Client: A tryptophan on a helix stands out at this site on a cupin type-2 domain-containing protein. How does my nanobody meet it?

The target is: MAEKPTEATGLFDTYFQLRADGAAIPMAVTPSFWAELGTEALPFAGWLVSSFDMQPGTTHWECHPKGDELVVVLSGGIEVEFEGRTLSVAAGQTGFIPRGLWHRIVTREPSRTLFLTAGEGTEHRG

The starting nanobody is: QVQLVETGGGLVQPGGSLRLSCTASGFTSYISLMTWYRQAPGKQRELVAVILLHRLAENYTDSVRGRFTISRDNTKNMVYLQMNSLKPEDTAVYYCNVNKDKSWGQGTQVTVSS

The predicted pose of the binder on its target:
């Protein structure tokens, strides 16, 4: 079990998983983090707290059928495009992404974001 | 099963450049994570670069940061690794992987020699 931090952590150096029992478990963001997440090397359950410096571009469509997602914009701005509507999220705002809704992220300017993602069963389409 | 074909390796002098390609086929689910690994003789396979497609985010092992760039062709299931300023320590067989699949391709040999 990873030790609880006793000093502030950098958003891009440490992610957290939030377990159903209320535990917040720190995870070092190494180059191999995404390759290891959810494997024996880095077990994962619950919600993932992750951060990204997002460049202009459009992600592929995805859906989280078993859990909601929040996106917080720390700087810049993004659009969360759903089927039939678009949600603009400016700096200082939180976008709510309901479970079961197909969406993609449209970034038009460099943006710093924080995601809280209930993490199992994510589906993608092109 | 996922089939991975790596191409673009070769012999190059220090300071040179190569562009590796990875073609993924035979998958039954959408690819969301693509990685490049390398394995030098006598060493364990190590991660070189990763791209997380649903965030358009990338990361690199420290020894290649600033020299290598991972990218994707959105119109095809292809990923690239642009390798600049190559050094002898970059000599290895390079492999791509998708969605942490247990399948591996044959890899492509990169040799950096003066």
């Amino acid at each position: 079990m990873a030790e609880k931090p006793t000093e502030a952590t950098g958003l891009f150096d440490t992610y957290f998983q939030l377990r159903a029992d209320g535990a917040a478990i720190p995870m070092a963001v190494t180059p191999s983090f995404w390759a290891e997440l959810g494997t024996e090397a880095l077990p994962f359950a619950g919600w993932l707290v992750s951060s990204f410096d997002m460049q202009p571009g459009t992600t592929h469509w995805e859906c989280h059928p078993k859990g909601d997602e929040l996106v917080v914009v720390l700087s810049g701005g993004i659009e969360v495009e759903f089927e039939g509507r678009t949600l603009s999220v400016a700096a200082g705002q939180t976008g709510f992404i309901p479970r079961g809704l197909w969406h993609r992220i449209v970034t038009r300017e460099p943006s710093r974001t924080l995601f809280l993602t209930a993490g199992e069963g994510t589906e993608h389409r092109g | 099963q996922v089939q991975l074909v790596e191409t673009g390796g070769g012999l190059v002098q220090p300071g040179g450049s190569l562009r590796l390609s990875c073609t993924a086929s035979g998958f039954t689910s959408y690819i969301s994570l693509m990685t490049w690994y390398r394995q030098a003789p006598g060493k364990q396979r190590e991660l070189v670069a990763v791209i997380l497609l649903h965030r358009l985010a990338e990361n690199y092992t420290d020894s290649v940061r600033g020299r290598f760039t991972i990218s994707r062709d959105n119109t095809k299931n292809m990923v690239y690794l642009q390798m600049n300023s190559l050094k002898p320590e970059d000599t290895a067989v390079y492999y791509c992987n998708v969605n942490k699949d247990k399948s591996w391709g044959q890899g492509t040999q990169v040799t950096v020699s003066s």

Consultant: The structures here are model-generated, and every binding effect is predicted from them rather than measured. Numbering runs sequentially along each chain, without an antibody scheme. That tryptophan is the target's W34, and the binder's L33 and L52 rest against it. The binder's CDR1 loop also meets the target's H60 and C-terminal tail, while CDR2 reaches an aromatic and acidic patch formed by F52, F115, E62 and E69.

Client: The first step is Y30F, T35E, L52P and L56R. Binder Y30 hydrogen-bonds to target H60 and lies along the tail, H124 to G126. T35 grazes target A35, L52 touches W34 and F52, and L56 touches G57 and T59. What happens?

Consultant: The variant is predicted to bind far worse, and the model finds no reliable placement for it. Proline may distort CDR2, or the new charges may fit poorly, but these effects cannot be separated. The starting design stays as the baseline.

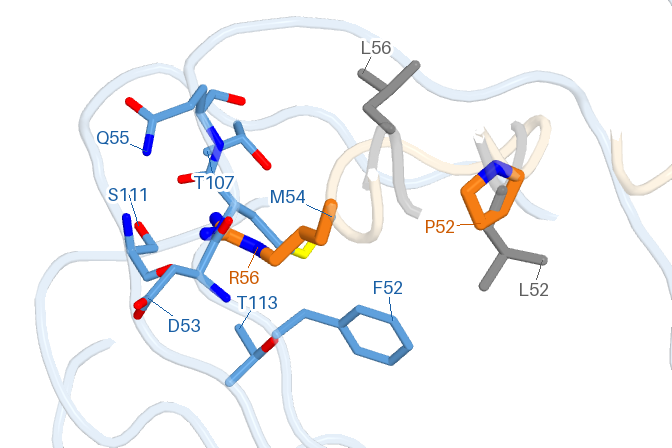
L56R and L52P overlaid on the earlier pose near target F52, M54 and Q55, with old side chains gray, new ones orange and target residues blue. These views use one predicted model apiece and draw its polar contacts as dashes; the discussion ignores those that don't recur across predictions.

Client: What about Y30R with R55L? Besides Y30 on the tail, this changes binder R55, which lies against target F52 and F115 and forms salt bridges with E62 and E69.

Consultant: That pair is expected to reduce affinity. L55 keeps the phenylalanine contacts but cannot pair with the glutamates. R30 leaves the tail for the target's W102 and W61 backbone. Either change could explain the decline.

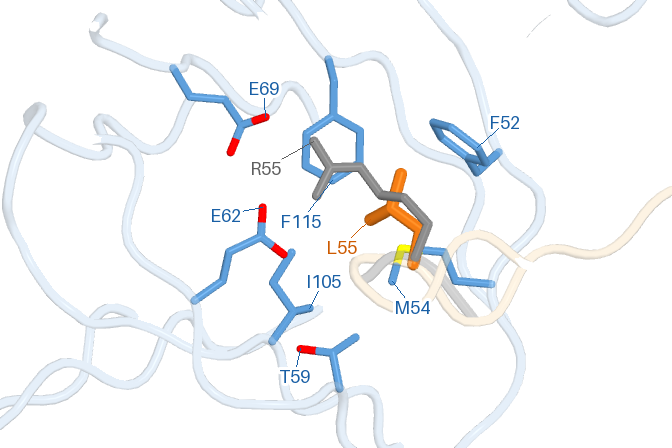
R55L among target F52, E62, E69 and F115.

Client: Suppose we combine Y30L, L33V, L52G and N59S. Y30 covers the target's H60 and tail, L33 and L52 share its W34, L52 also meets F52, and N59 touches P31.

Consultant: By the model, this is much less likely to bind, and no dependable pose emerges. Every substitution shrinks a contacting side chain, so the interface probably loses support in several places at once.

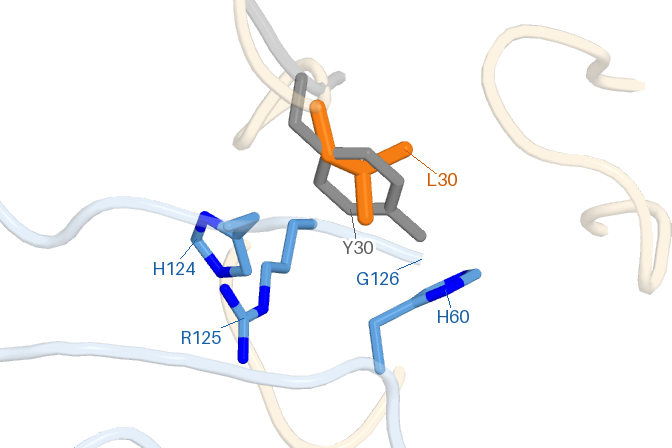
Y30L beside target H60, H124, R125 and G126.

Client: And Y30W with R55Y, replacing the tyrosine on the tail and the arginine at the glutamates?

Consultant: It is predicted to bind worse. W30 stays on the tail and hydrogen-bonds to the backbone of target H124, but loses H60. Y55 keeps the phenylalanines and hydrogen-bonds to target E69. A neutral hydroxyl may be a poor replacement for a positive charge here, though W30 could contribute too.

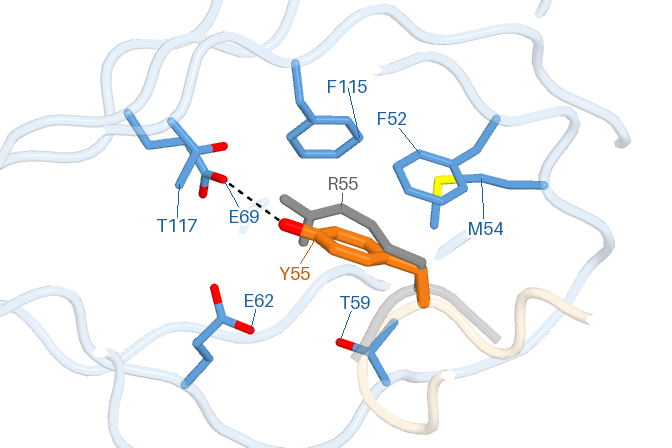
R55Y with target F52, E62, E69 and F115.

Client: The next step has L33A, L52I, L53H and L56D. The first two leucines touch target W34, L53 skims T59 and H60, and L56 rests on G57 and T59.

Consultant: Together they are predicted to be very damaging. There is no trustworthy pose from which to read contacts. Thinner packing around W34 is one possibility, and an aspartate near an acidic patch is another.

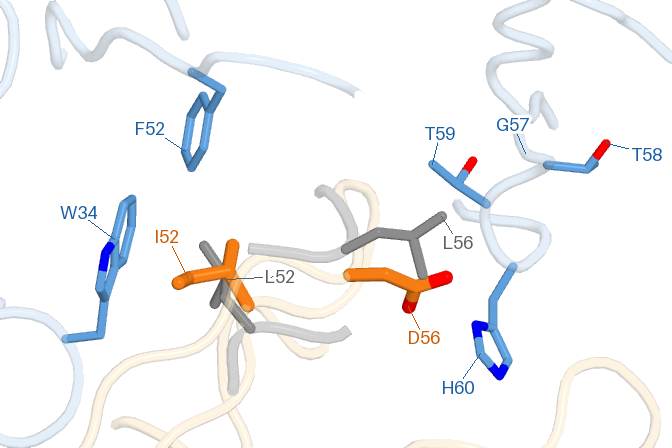
L56D and L52I near target W34, F52, G57 and T59.

Client: How does R55Y fare with K100R? R55 pairs with the glutamates, while binder K100, in CDR3, touches target A35 and hydrogen-bonds to the backbones of W34 and L37.

Consultant: Affinity is expected to fall. Y55 hydrogen-bonds to target E69 and T117, and binder H54 gains a bond to E62, but the salt bridges are gone. R100 also loses the L37 bond. The new hydrogen bonds apparently do not repay those losses.

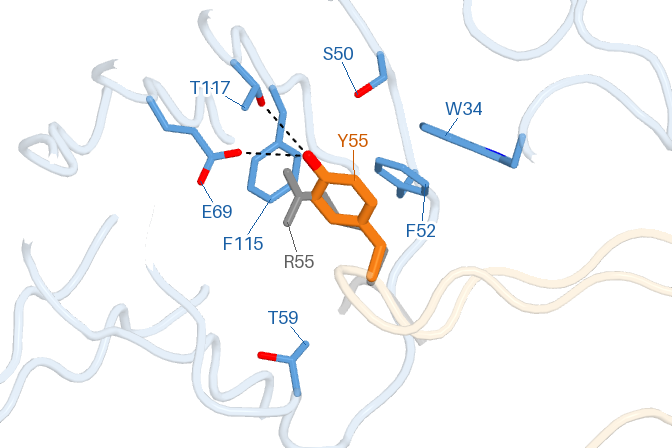
R55Y surrounded by target F52, E69, F115 and T117.

Client: What does Y30I do alone, given the tyrosine's hydrogen bond to target H60 and its contact with the tail?

Consultant: It is predicted to bind worse. I30 touches the same residues without the hydrogen bond. Elsewhere, binder S32 and H54 lose target H124, and R55 loses its bridge to E62. This suggests that the tyrosine helps position the neighboring side chains.

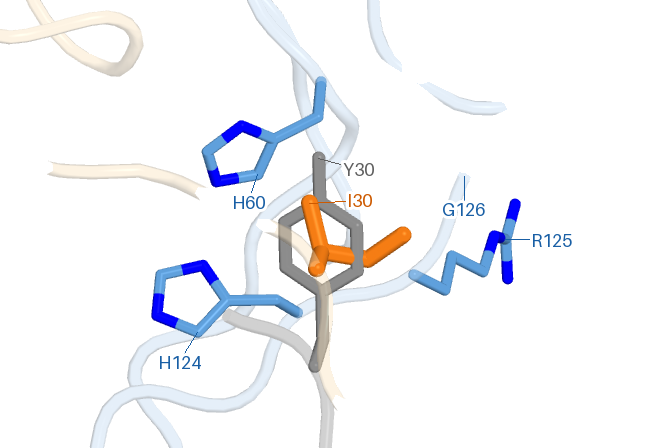
Y30I against target H60, H124, R125 and G126.

Client: Still from the starting design, consider L56Q. This CDR2 leucine leans on target G57 and T59.

Consultant: This substitution is predicted to be advantageous, and it enters the baseline. Q56 hydrogen-bonds to the backbone of target Q55, and an amide probably suits that polar backbone better than leucine does. Binder H54 gains contact with target H60, while Y30 and R72 lose their hydrogen bonds to it, so those bonds seem dispensable. Binder L52 also slips off F52.

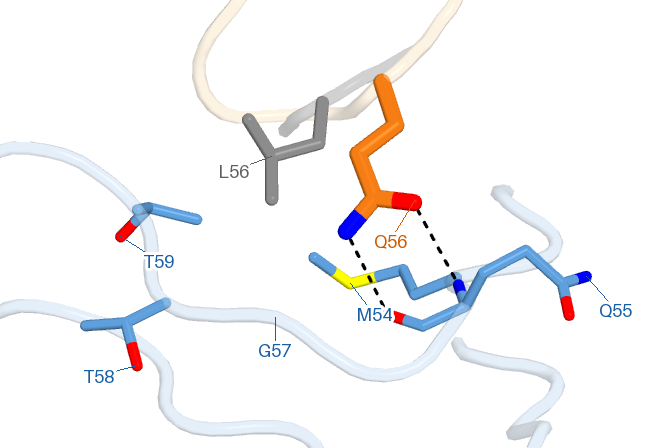
L56Q alongside target M54, Q55, G57 and T59.

Client: Now S32Y and A57Y. In this baseline, binder S32 touches and hydrogen-bonds to target H124, and A57 touches F52.

Consultant: The pair is expected to enhance affinity, and both are carried forward. Y32 lies against H124 without the hydrogen bond, and Y57 spans target W34 and F52. Binder L52 regains F52 and L53 meets H60, although N59 and K100 lose backbone bonds to target T30 and W34. Fuller coverage of the aromatic surface is a plausible reason, but neither tyrosine can take the credit alone.

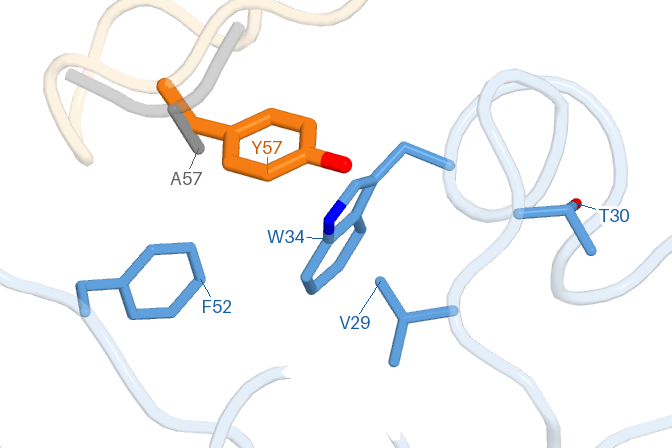
A57Y near target V29, T30, W34 and F52.

Client: What follows from Y30R and R55A? Y30 still covers the target's H60 and tail, and R55 the phenylalanines and glutamates.

Consultant: The model makes binding much less likely. R30 only brushes target H124, and A55 retains just F52. Giving up the tail packing and the charge pairing together probably explains the size of the drop.

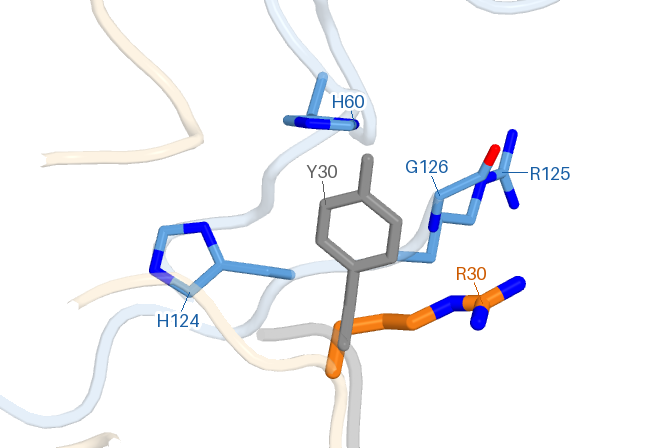
Y30R with target H60, H124, R125 and G126.

Client: Take V50I, L53Y, N59D and K100F. Binder V50 grazes target P31, L53 touches H60, N59 rests on P31, and K100 meets A35 and bonds to the L37 backbone.

Consultant: This set is predicted to bind far worse. I50 and F100 both reach target W34, but binder L33 loses it, and the L37 bond disappears. Y53 hardly meets H60, while D59 stays on P31. The added bulk may displace existing packing around the helix.

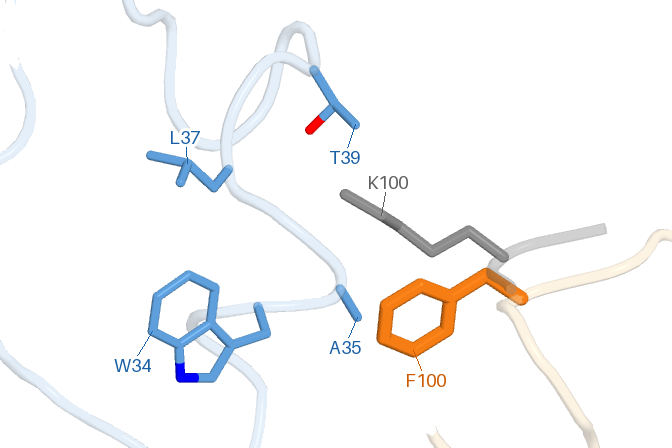
K100F beside target W34, A35, L37 and T39.

Client: And Y30F, Y32G, L53F and Y57F? Y30 lies on the target's tail, Y32 on H124, L53 on H60, and Y57 on W34 and F52.

Consultant: A large loss of affinity is expected. F30 and F57 preserve the tyrosines' contacts, whereas G32 and F53 scarcely reach the target. Removing the ring from binder position 32 is a reasonable suspect, though the missing hydroxyls may matter as well.

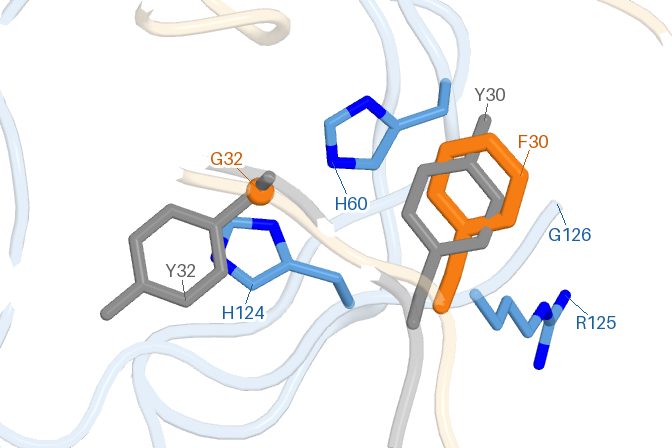
Y30F and Y32G near target H60, H124, R125 and G126.

Client: What about M34G? This binder methionine in CDR1 has no lasting contact with the target.

Consultant: It is predicted to be tolerated, with binding about unchanged, and the baseline keeps M34. G34 also stays clear of the target, which probably explains the neutral result. Binder L53 loses target H60 at little apparent cost.

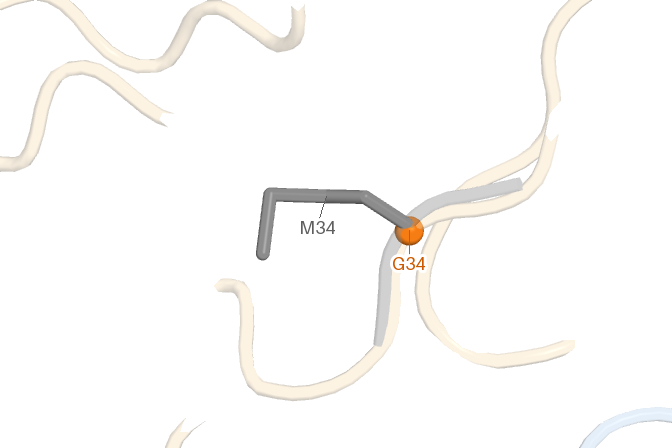
M34G in the binder, with no target residue close enough to draw.

Client: How about Y30F with V50S? Y30 covers the target's H60 and tail, and V50 only skims P31.

Consultant: That combination is predicted to be strongly damaging. F30 keeps the same partners, S50 bonds to the backbone of target P31, and K100 regains its W34 bond. L53 loses H60, but it does so in the neutral M34G step too. The contacts do not explain this result.

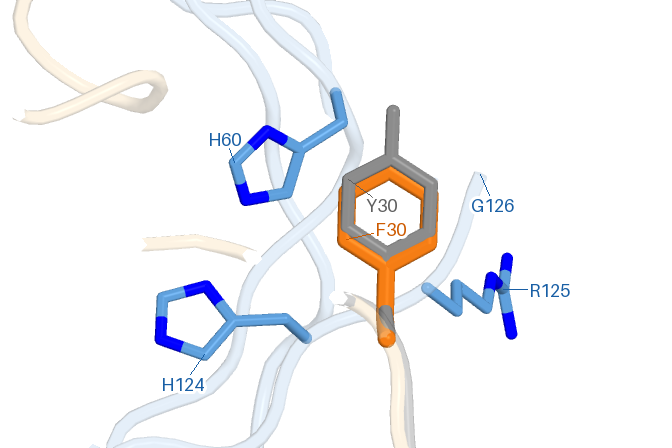
Y30F facing target H60, H124, R125 and G126.

Client: Consider S29G, L53A, H54S and Q56G. Binder S29 has no steady partner, L53 touches target H60, H54 touches H60, E62 and H124, and Q56 meets M54 and bonds to the Q55 backbone.

Consultant: The variant is predicted to bind better, and all four substitutions join the baseline. S54 hydrogen-bonds to target E62, A53 just grazes T59 and H60, and neither glycine makes a persistent contact. Smaller neighbors may let binder R55 settle more comfortably, even without the Q56 bond, but the individual contributions are unresolved.

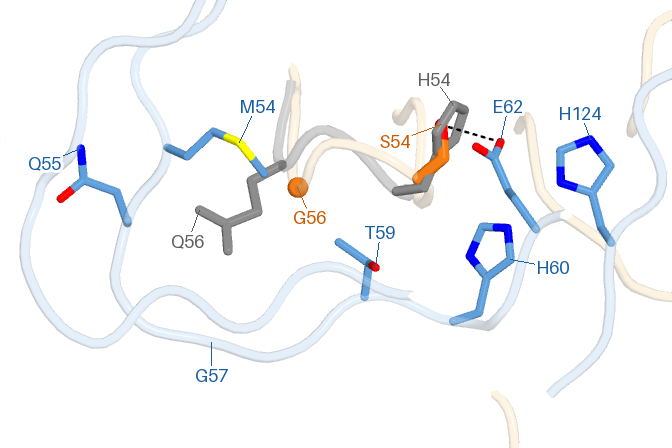
H54S and Q56G near target M54, Q55, H60, E62 and H124.

Client: What does R55S do by itself? The arginine still touches target F52 and F115 and pairs with E62 and E69.

Consultant: It is expected to reduce affinity sharply. S55 keeps only F52, and binder S54 no longer packs against E62. Here position 55 is isolated, and the likely lesson fits the leucine, tyrosine and alanine variants too: this patch favors both reach and positive charge.

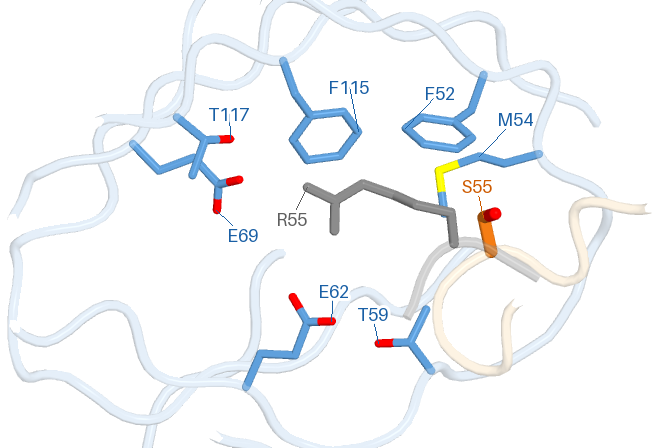
R55S among target F52, E62, E69 and F115.

Client: And Y30W, Y32H, L52V and N59G? Y30 covers the target's H60 and tail, Y32 touches H124, L52 spans W34 and F52, and N59 meets P31.

Consultant: By the model, this is less likely to bind. W30 retains its partners and H32 adds a hydrogen bond to target H124, but V52 loses F52 and G59 leaves P31. The lost packing may outweigh the new bond.

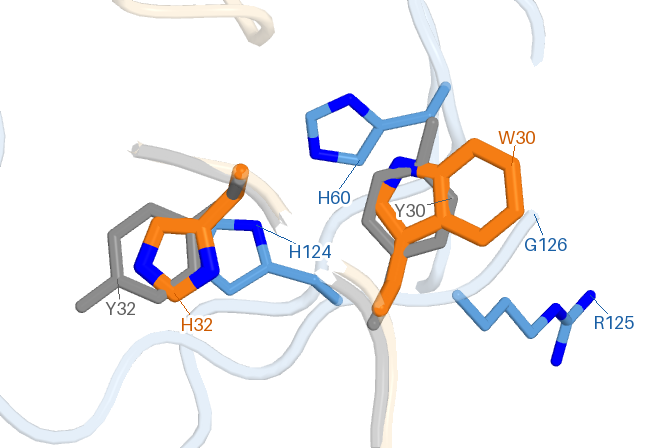
Y30W and Y32H beside target H60, H124, R125 and G126.

Client: Which design comes out best overall?

Consultant: The baseline carrying S29G, S32Y, L53A, H54S, L56G and A57Y, with position 56 passing through glutamine on the way. It is predicted to bind far better than the start, and its interface is modelled with confidence.

Its sequence is: QVQLVETGGGLVQPGGSLRLSCTASGFTGYIYLMTWYRQAPGKQRELVAVILASRGYENYTDSVRGRFTISRDNTKNMVYLQMNSLKPEDTAVYYCNVNKDKSWGQGTQVTVSS

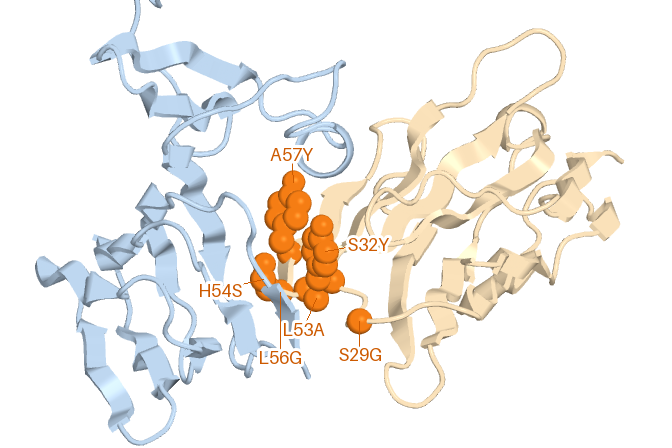
The whole final complex, with the target pale blue, the binder pale orange and side chains that differ from the start as orange spheres.

Client: So what does this target want from a binder?

Consultant: The predictions most clearly favor arginine at binder position 55, lying along target F52 and F115 and pairing with E62 and E69. They also favor tyrosine at 30, on the target's H60 and tail. Every variant replacing it fares worse, although only isoleucine appears alone.

Tyrosines at binder 32 and 57 are favored as a pair, covering target H124, W34 and F52. Small residues at binder 53, 54 and 56 are favored as a group with G29, with S54 offering E62 a hydroxyl. The best design also keeps L33 and L52 on target W34, L47 and N59 on P31, and K100 at the L37 backbone, though none of these is changed alone.

The predictions argue against removing the charge at 55, replacing Y30 even with another aromatic, or changing several side chains around target W34 at once, whether by trimming the leucines or adding bulk at 50 and 100. An extra hydrogen bond is not enough reason to give up that packing or charge pairing.